A tryptophan set in a β-strand is the most distinctive residue of this site on a bacterial cyclophilin-like domain-containing protein, where aromatic, small polar and charged side chains spread across strands and loops. The binder is an antibody Fv. Nothing here is measured: the structures and all effects on binding are computed.

The target sequence: MKDIILHIGDRKIPAVLNDTVAAKDFETRLPFHTAGYDSGIDYCCTAKEGKSDPNERQAGWKNGDINLAGGWFALLYAGEEGSKAYEDLMIIGRLEDVNDLKGLPKAIEITVTAAD

The starting design: VH: QVQLVESGGGVVRPGRSLRLSCAASGFTFSSHAMNWVRQAPGKGLEWVAYISLEGRLKYYRDSVKGRFTISRDDSKNTLYLQMNSLRTEDTAVYYCARFLILFSKNPDDDDDVDVWGLGTTVTVSS VL: DIVMTQSPLSLSVTPGEPASISCRSSQSLLPMFRLNLLDWYLQKPGHSPQLLIYLASNRYSGVPDRFSGSGSGTEYTLKISRVEAEDVGVYYCMQGRTNEPTFGQGTKLEIK

The predicted pose of the binder on its target:
Amino acid sequence: MKDIILHIGDRKIPAVLNDTVAAKDFETRLPFHTAGYDSGIDYCCTAKEGKSDPNERQAGWKNGDINLAGGWFALLYAGEEGSKAYEDLMIIGRLEDVNDLKGLPKAIEITVTAAD
Amino acid sequence: QVQLVESGGGVVRPGRSLRLSCAASGFTFSSHAMNWVRQAPGKGLEWVAYISLEGRLKYYRDSVKGRFTISRDDSKNTLYLQMNSLRTEDTAVYYCARFLILFSKNPDDDDDVDVWGLGTTVTVSS
Amino acid sequence: DIVMTQSPLSLSVTPGEPASISCRSSQSLLPMFRLNLLDWYLQKPGHSPQLLIYLASNRYSGVPDRFSGSGSGTEYTLKISRVEAEDVGVYYCMQGRTNEPTFGQGTKLEIK
């Protein structure tokens, strides 16, 4: 498990990477820069996939999960009740508090760094 | 009125430089990623460069990478394209564009607008 | 780079008749949320491009309902149910799946 910080505007939002192959690969890509938009259930940001283990893919999420799959780095903040319809997620970590996303604008730019 | 106005085009010889400007009005410029798109005479649309809303991400088509630099000045609501080492194949009308940013069918997303400037012409010839 | 391939490249239509334009991408444009990141533009003679269809099938504000879009993954279609004289111009598909968007070659629509 690795502590990270999402830098969005002037906010520093703490999160944790899990021990999946994809999360460990993502850690080697820090600092990571992306941009994206609020979809109503996530901040959906563009990202290349890295190494992953297909056996670690899942259907559905819990709100607060971070996905890196399908060309997206996604901060999933809502919609967990119907989320099983989404079958090819690669959950690489979690936000410590999903409420840290409240009040962010529709479009965002993110820099992800290791926590000191 | 949401508007984009390009300027700075002209006729130059190969190897020279030009700087294009795009003045934005009628929207919060600092909240939007911006693009340059070009169109050679009689040819189709060709994306050239992208800059993210905070300016930290910049992407370029391969044929201009290392020669062109996209930048923005949010205090002036202005997008720039610095074009160095110009080649004859860079001859085109250059458009400044703000693409529609909807990624969902959420009905609350009622104020997003796709907008293009009228273009500025760059001619590179001996 | 995602390559966008349009067919046909030129189309001549009698007013009132239908038209259909195809666009194929070299990679799937269907992200994990099942939103096709494919837009259609029209460039009328002497004008800058204008958006017609976004996310494969949604008409942009002010676009007549004779325009419709469909498709998924790698294959997309723009249809005009009854072509009018004002529809003349060049139609482009554009992929927005990456921060490096790419356009199709264009389809020129003319009136017979």

Binder residues carry H: or L: for the heavy or light chain, and target residues have no prefix. Numbering is sequential along each chain and follows no antibody scheme.

## Trial 1: H:L57Y

H:L57Y, in CDR-H2, makes the design less likely to bind, by the model. Neither the leucine nor the larger tyrosine version can be placed reliably on the target, so contacts cannot explain the loss. The start remains the running best.

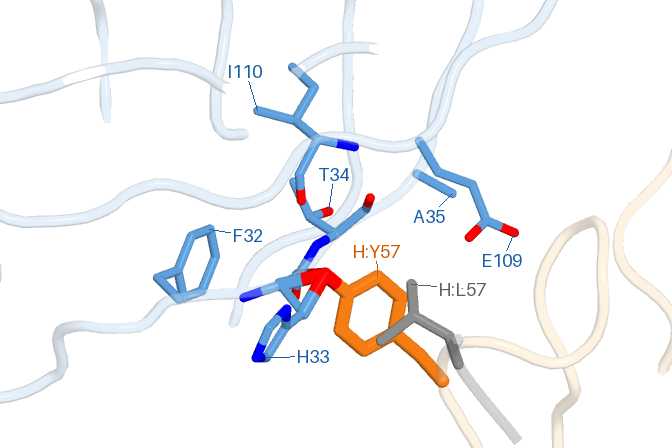
H:L57Y near H33, T34 and A35, with the old side chain gray, the new one orange and target residues blue. Here and below, any dashes link polar atoms that lie close in one sampled model; the text goes by what most predictions agree on, which may be fewer bonds.

## Trial 2: L:P31Y

L:P31Y, in CDR-L1, is predicted to boost binding greatly. The Fv now settles into a defined position, with the tyrosine lying against D42, C44 and W72 and hydrogen bonding to D42. Proline offers neither a broad aromatic face nor a donor, and this patch plausibly rewards both. The swap is carried forward.

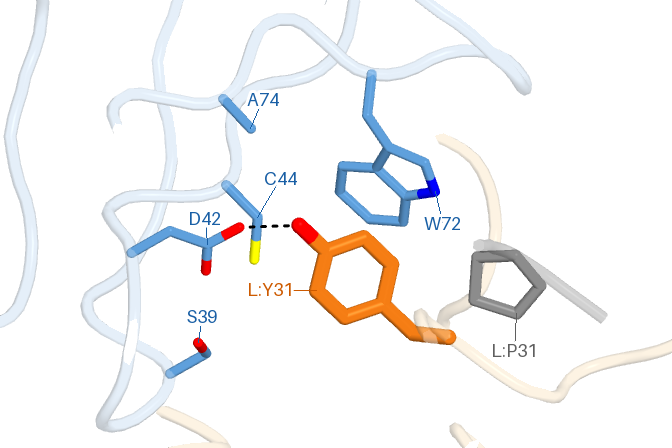
L:P31Y beside D42, C44 and W72.

## Trial 3: H:R56T

With H:R56T, in CDR-H2, the design is expected to be a much weaker binder. Threonine keeps the backbone hydrogen bond to E109 and adds bonding and packing there, but gives up the arginine's contact with the target's H33. Elsewhere, H:S104 loses its hydrogen bond to K106. Shorter reach is probably part of the cost, and arginine stays.

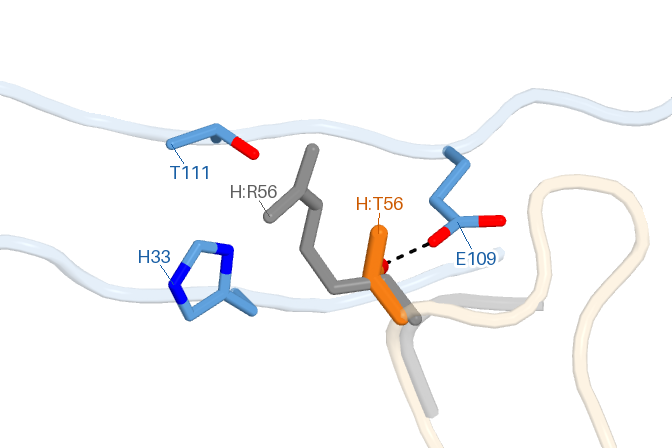
H:R56T with the target's H33, E109 and T111.

## Trial 4: H:D112R

H:D112R, a charge reversal in CDR-H3, is predicted to destabilize the complex severely. The aspartate forms a salt bridge with K106, whereas arginine finds no lasting partner, as might be expected of a positive charge offered to a lysine. H:D111 picks up a bridge to K106, but H:F103 leaves D38, H:S104 stops leaning on K106, and H:R56 shifts from H33 to E109. The running best keeps its aspartate.

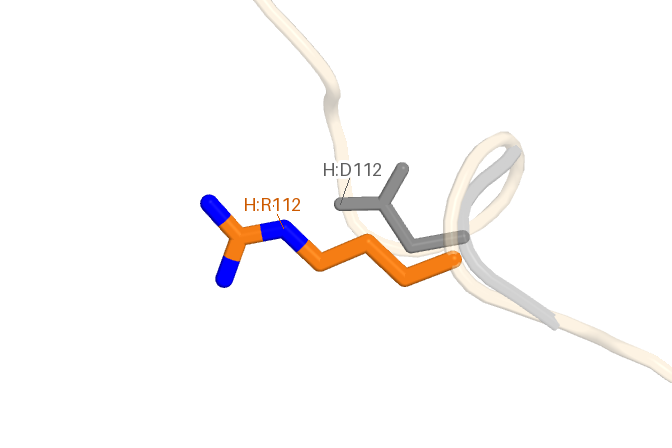
H:D112R, with the old binder laid onto the new pose and no target residue close enough to draw.

## Trial 5: H:L102P/L:R97Y

Together, H:L102P/L:R97Y are predicted to stabilize the complex, and both join the running best. In CDR-H3, proline rests on Y37, where leucine has no consistent contact. In CDR-L3, tyrosine preserves the arginine's packing against W72 and its bond to the G70 backbone, and adds a hydrogen bond to W72.

Elsewhere, H:N99 gains a bond to T46, and H:D112 packs against K106 as H:S104 lets go of it. A closer fit to the target's aromatic rings may explain the gain, but neither swap can be credited alone.

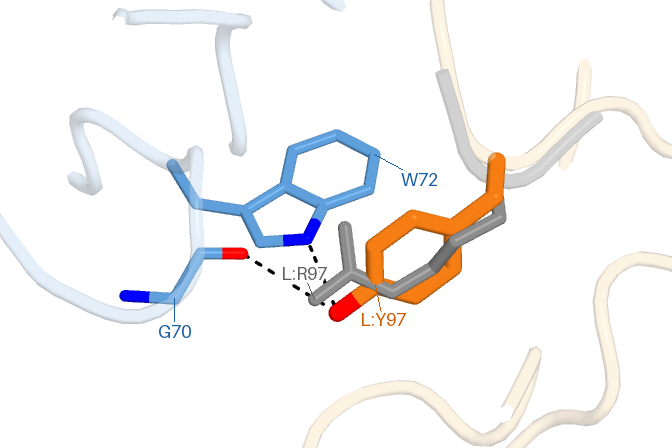
L:R97Y next to G70 and W72.

## Trial 6: H:S52Q

H:S52Q leaves the design far less likely to bind, by the model. This CDR-H2 serine hydrogen bonds to E109, and with glutamine the Fv no longer has a dependable placement. Glutamine can also donate a hydrogen bond, so its extra length is the likelier problem. Serine is retained.

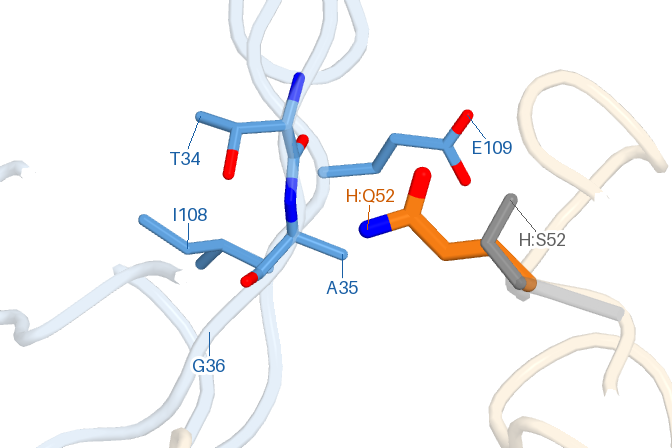
H:S52Q laid onto the earlier design's pose, near A35, G36, I108 and E109.

## Trial 7: H:R56Y

H:R56Y is predicted to diminish binding. Like arginine, tyrosine touches H33 and bonds to E109 through the backbone, and it also packs against E109. Contact with H33 is therefore not the whole story. The positive charge may help near E109, or the cost may lie in H:D112 losing its packing against K106. The swap is dropped.

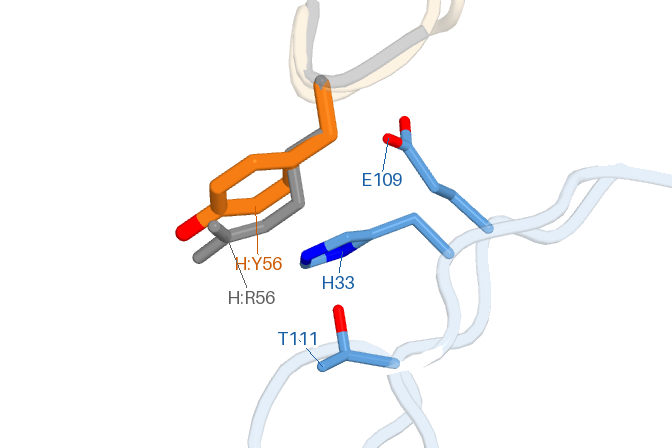
H:R56Y among the target's H33, E109 and T111.

## Trial 8: L:N99L

L:N99L, in CDR-L3, leaves predicted binding essentially unchanged. A hydrogen bond to T46 becomes packing against the same residue, while H:D112 eases off K106. Threonine has both a hydroxyl and a methyl group, which may let it accept either partner. The running best keeps asparagine.

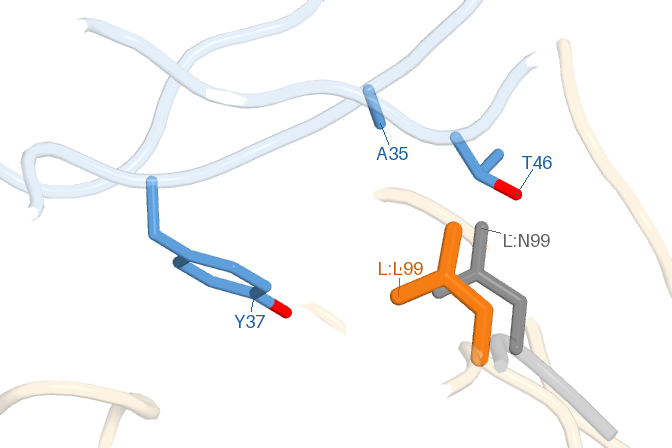
L:N99L with T46, A35 and Y37.

## Trial 9: H:P102E/L:Y31F

The H:P102E/L:Y31F variant is expected to be a far weaker binder and is set aside. It cannot be positioned with confidence, so only the old contacts guide interpretation. Phenylalanine lacks the hydroxyl for bonding to D42, and glutamate puts a charge where proline meets Y37. Either swap, or both, could be responsible.

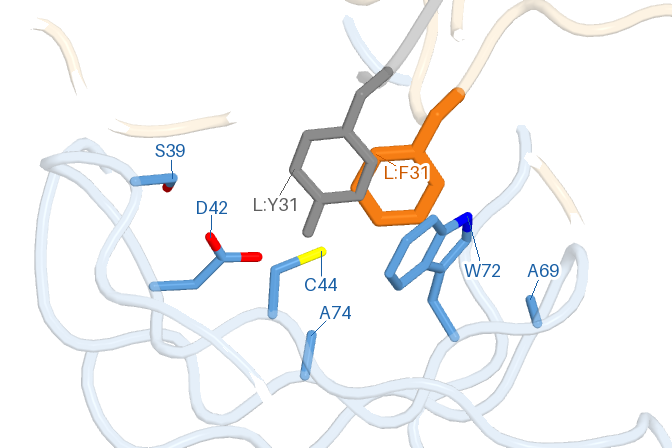
L:Y31F near D42, C44 and W72.

## Trial 10: H:S31W/L:Y31H

H:S31W/L:Y31H is predicted to diminish binding sharply. In CDR-H1, tryptophan only grazes A107, just as serine does. In CDR-L1, histidine stays against C44 and W72 and hydrogen bonds to W72, but no longer engages D42. H:D112 also loses its packing against K106. Losing D42 is a plausible cause, although the bulky tryptophan cannot be excluded. Neither swap is kept.

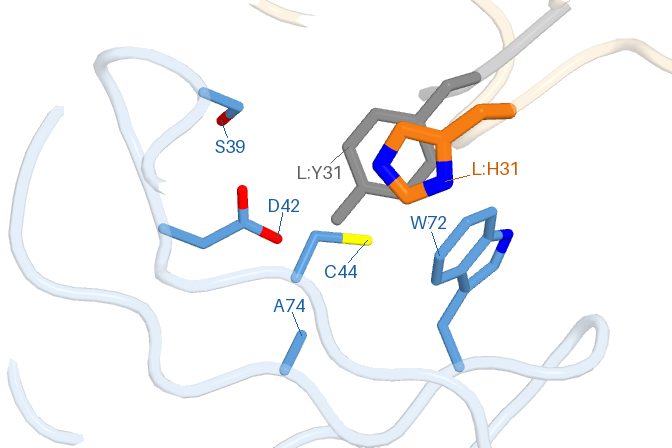
L:Y31H alongside D42, C44 and W72.

## Trial 11: H:I101N/L:M32F

With H:I101N/L:M32F, the Fv is less likely to bind, by the model. Asparagine still meets Y37 from CDR-H3, though with a more polar surface than isoleucine. In CDR-L1, phenylalanine keeps the methionine's contacts with Y86 and L89 but exchanges W61 for L76. Packing of H:R56 on H33 and H:D112 on K106 is lost too. Aliphatic side chains may fit both places better, but the effects cannot be separated, and the running best stands.

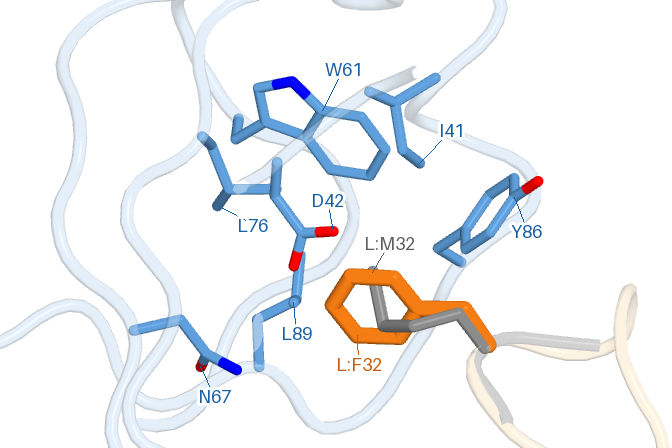
L:M32F amid W61, L76, Y86 and L89.

## Trial 12: H:E54Y/H:D109Q

H:E54Y/H:D109Q is predicted to destabilize the complex greatly. In CDR-H2, tyrosine removes a negative charge close to the target's E109 while preserving the packing and backbone bond, which looks harmless. In CDR-H3, glutamine loses the aspartate's glancing contact with K106, and H:D112 loses both its salt bridge and its packing there as H:D110 takes over the bridge. That rearrangement may be the cost, though neither swap is tested alone. Both acids stay.

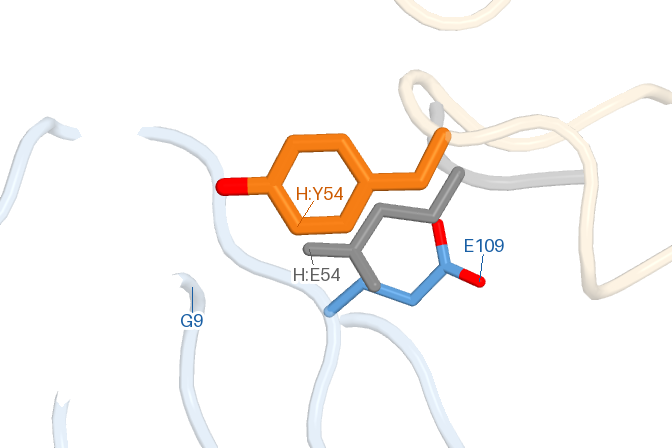
H:E54Y near the target's G9 and E109.

## Trial 13: H:L53P

H:L53P, in CDR-H2, is expected to give a much weaker binder. Leucine lies across I108 and E109, whereas proline merely brushes E109. H:S52 moves against E109 and H:R56 leaves H33, suggesting that proline disturbs the loop as well as removing packing. Leucine remains.

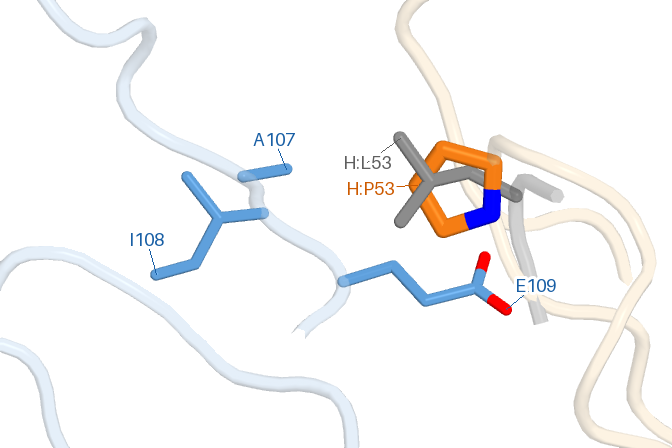
H:L53P facing A107, I108 and E109.

## Trial 14: H:L53N

H:L53N makes binding far less likely, by the model. Asparagine is close to leucine in size, yet only skims A107, I108 and E109. New E109 contacts from H:S52 and the H:G55 backbone do not compensate, and H:R56 again leaves H33. This stretch of strand seems to prefer a nonpolar partner, and the swap is discarded.

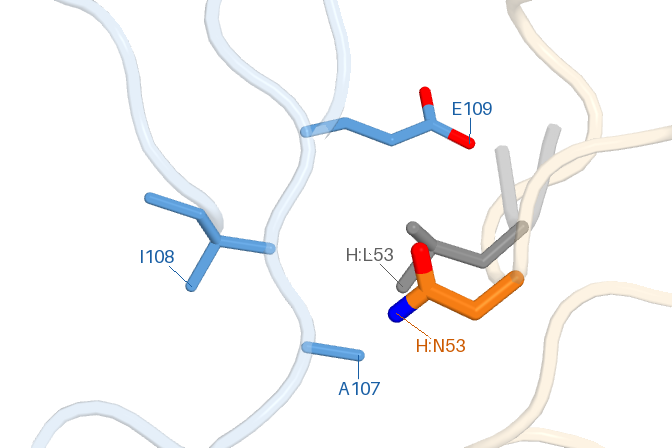
H:L53N beside A107, I108 and E109.

## Trial 15: H:L53F

H:L53F is predicted to diminish binding heavily. The local contacts do not explain it: phenylalanine keeps I108 and E109, reaches A107 and adds a backbone hydrogen bond to E109. Farther off, packing of H:D112 on K106 and L:M32 on L89 disappears, so the ring may shift how the whole Fv sits. The running best is unchanged.

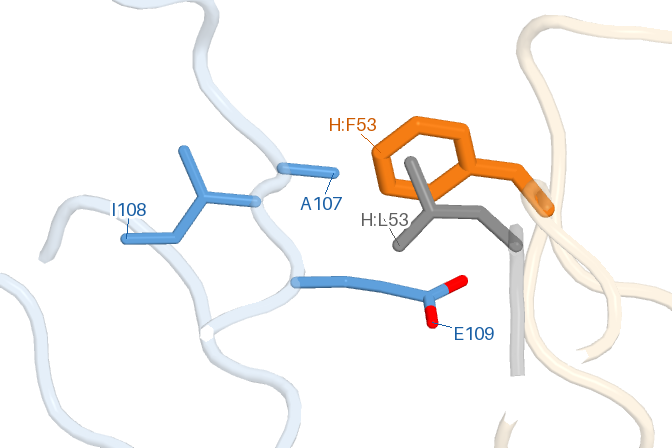
H:L53F with A107, I108 and E109.

## Trial 16: H:A33H

H:A33H, in CDR-H1, is predicted to boost binding and is carried forward. Alanine scarcely reaches Y37, while histidine packs against it and hydrogen bonds to the backbones of G36 and I108. Its flat, polar ring appears to fill spare room and link the two strand segments.

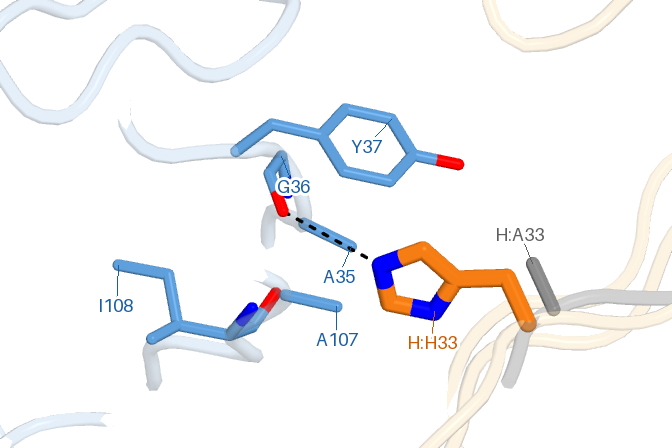
H:A33H among G36, Y37 and I108.

## The overall best

The best design carries H:A33H/H:L102P/L:P31Y/L:R97Y. It has a confidently modelled interface and is expected to be a far stronger binder than the start.

Its sequence: VH: QVQLVESGGGVVRPGRSLRLSCAASGFTFSSHHMNWVRQAPGKGLEWVAYISLEGRLKYYRDSVKGRFTISRDDSKNTLYLQMNSLRTEDTAVYYCARFLIPFSKNPDDDDDVDVWGLGTTVTVSS VL: DIVMTQSPLSLSVTPGEPASISCRSSQSLLYMFRLNLLDWYLQKPGHSPQLLIYLASNRYSGVPDRFSGSGSGTEYTLKISRVEAEDVGVYYCMQGYTNEPTFGQGTKLEIK

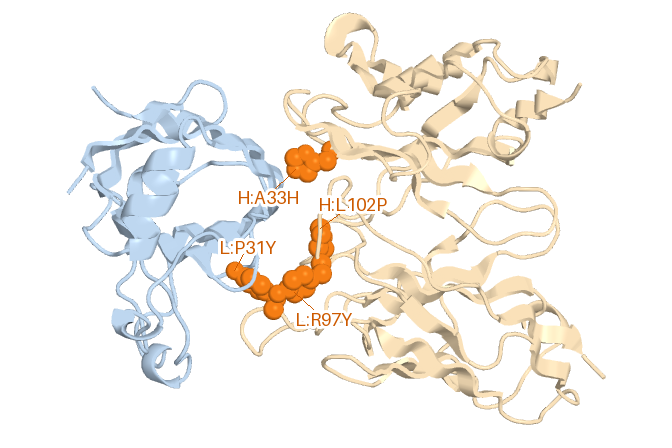
The final complex, with the target pale blue, the binder pale orange and side chains that differ from the start as orange spheres.

## What this target wants

On the light chain, the predictions favor tyrosines around W72, most clearly L:Y31, which also covers C44 and bonds to D42. L:Y97 is supported only jointly with H:P102. Flexible, nonpolar L:M32 fits W61, Y86 and L89, while L:99 accepts asparagine or leucine against T46.

On the heavy chain, they favor surrounding Y37 with nonpolar H:I101, H:P102 and H:F103, plus a histidine at H:33 that bonds to target backbone. Around E109, the preferred set is a small hydroxyl at H:52, leucine at H:53 and a long, positive arginine at H:56. K106 is best met by an acid at H:112.

The predictions argue against reversing that charge, lengthening H:52, replacing H:R56 with threonine or tyrosine, and putting proline, a polar amide or an aromatic ring at H:53. Extra local contacts are a poor guide when packing is lost elsewhere in the interface.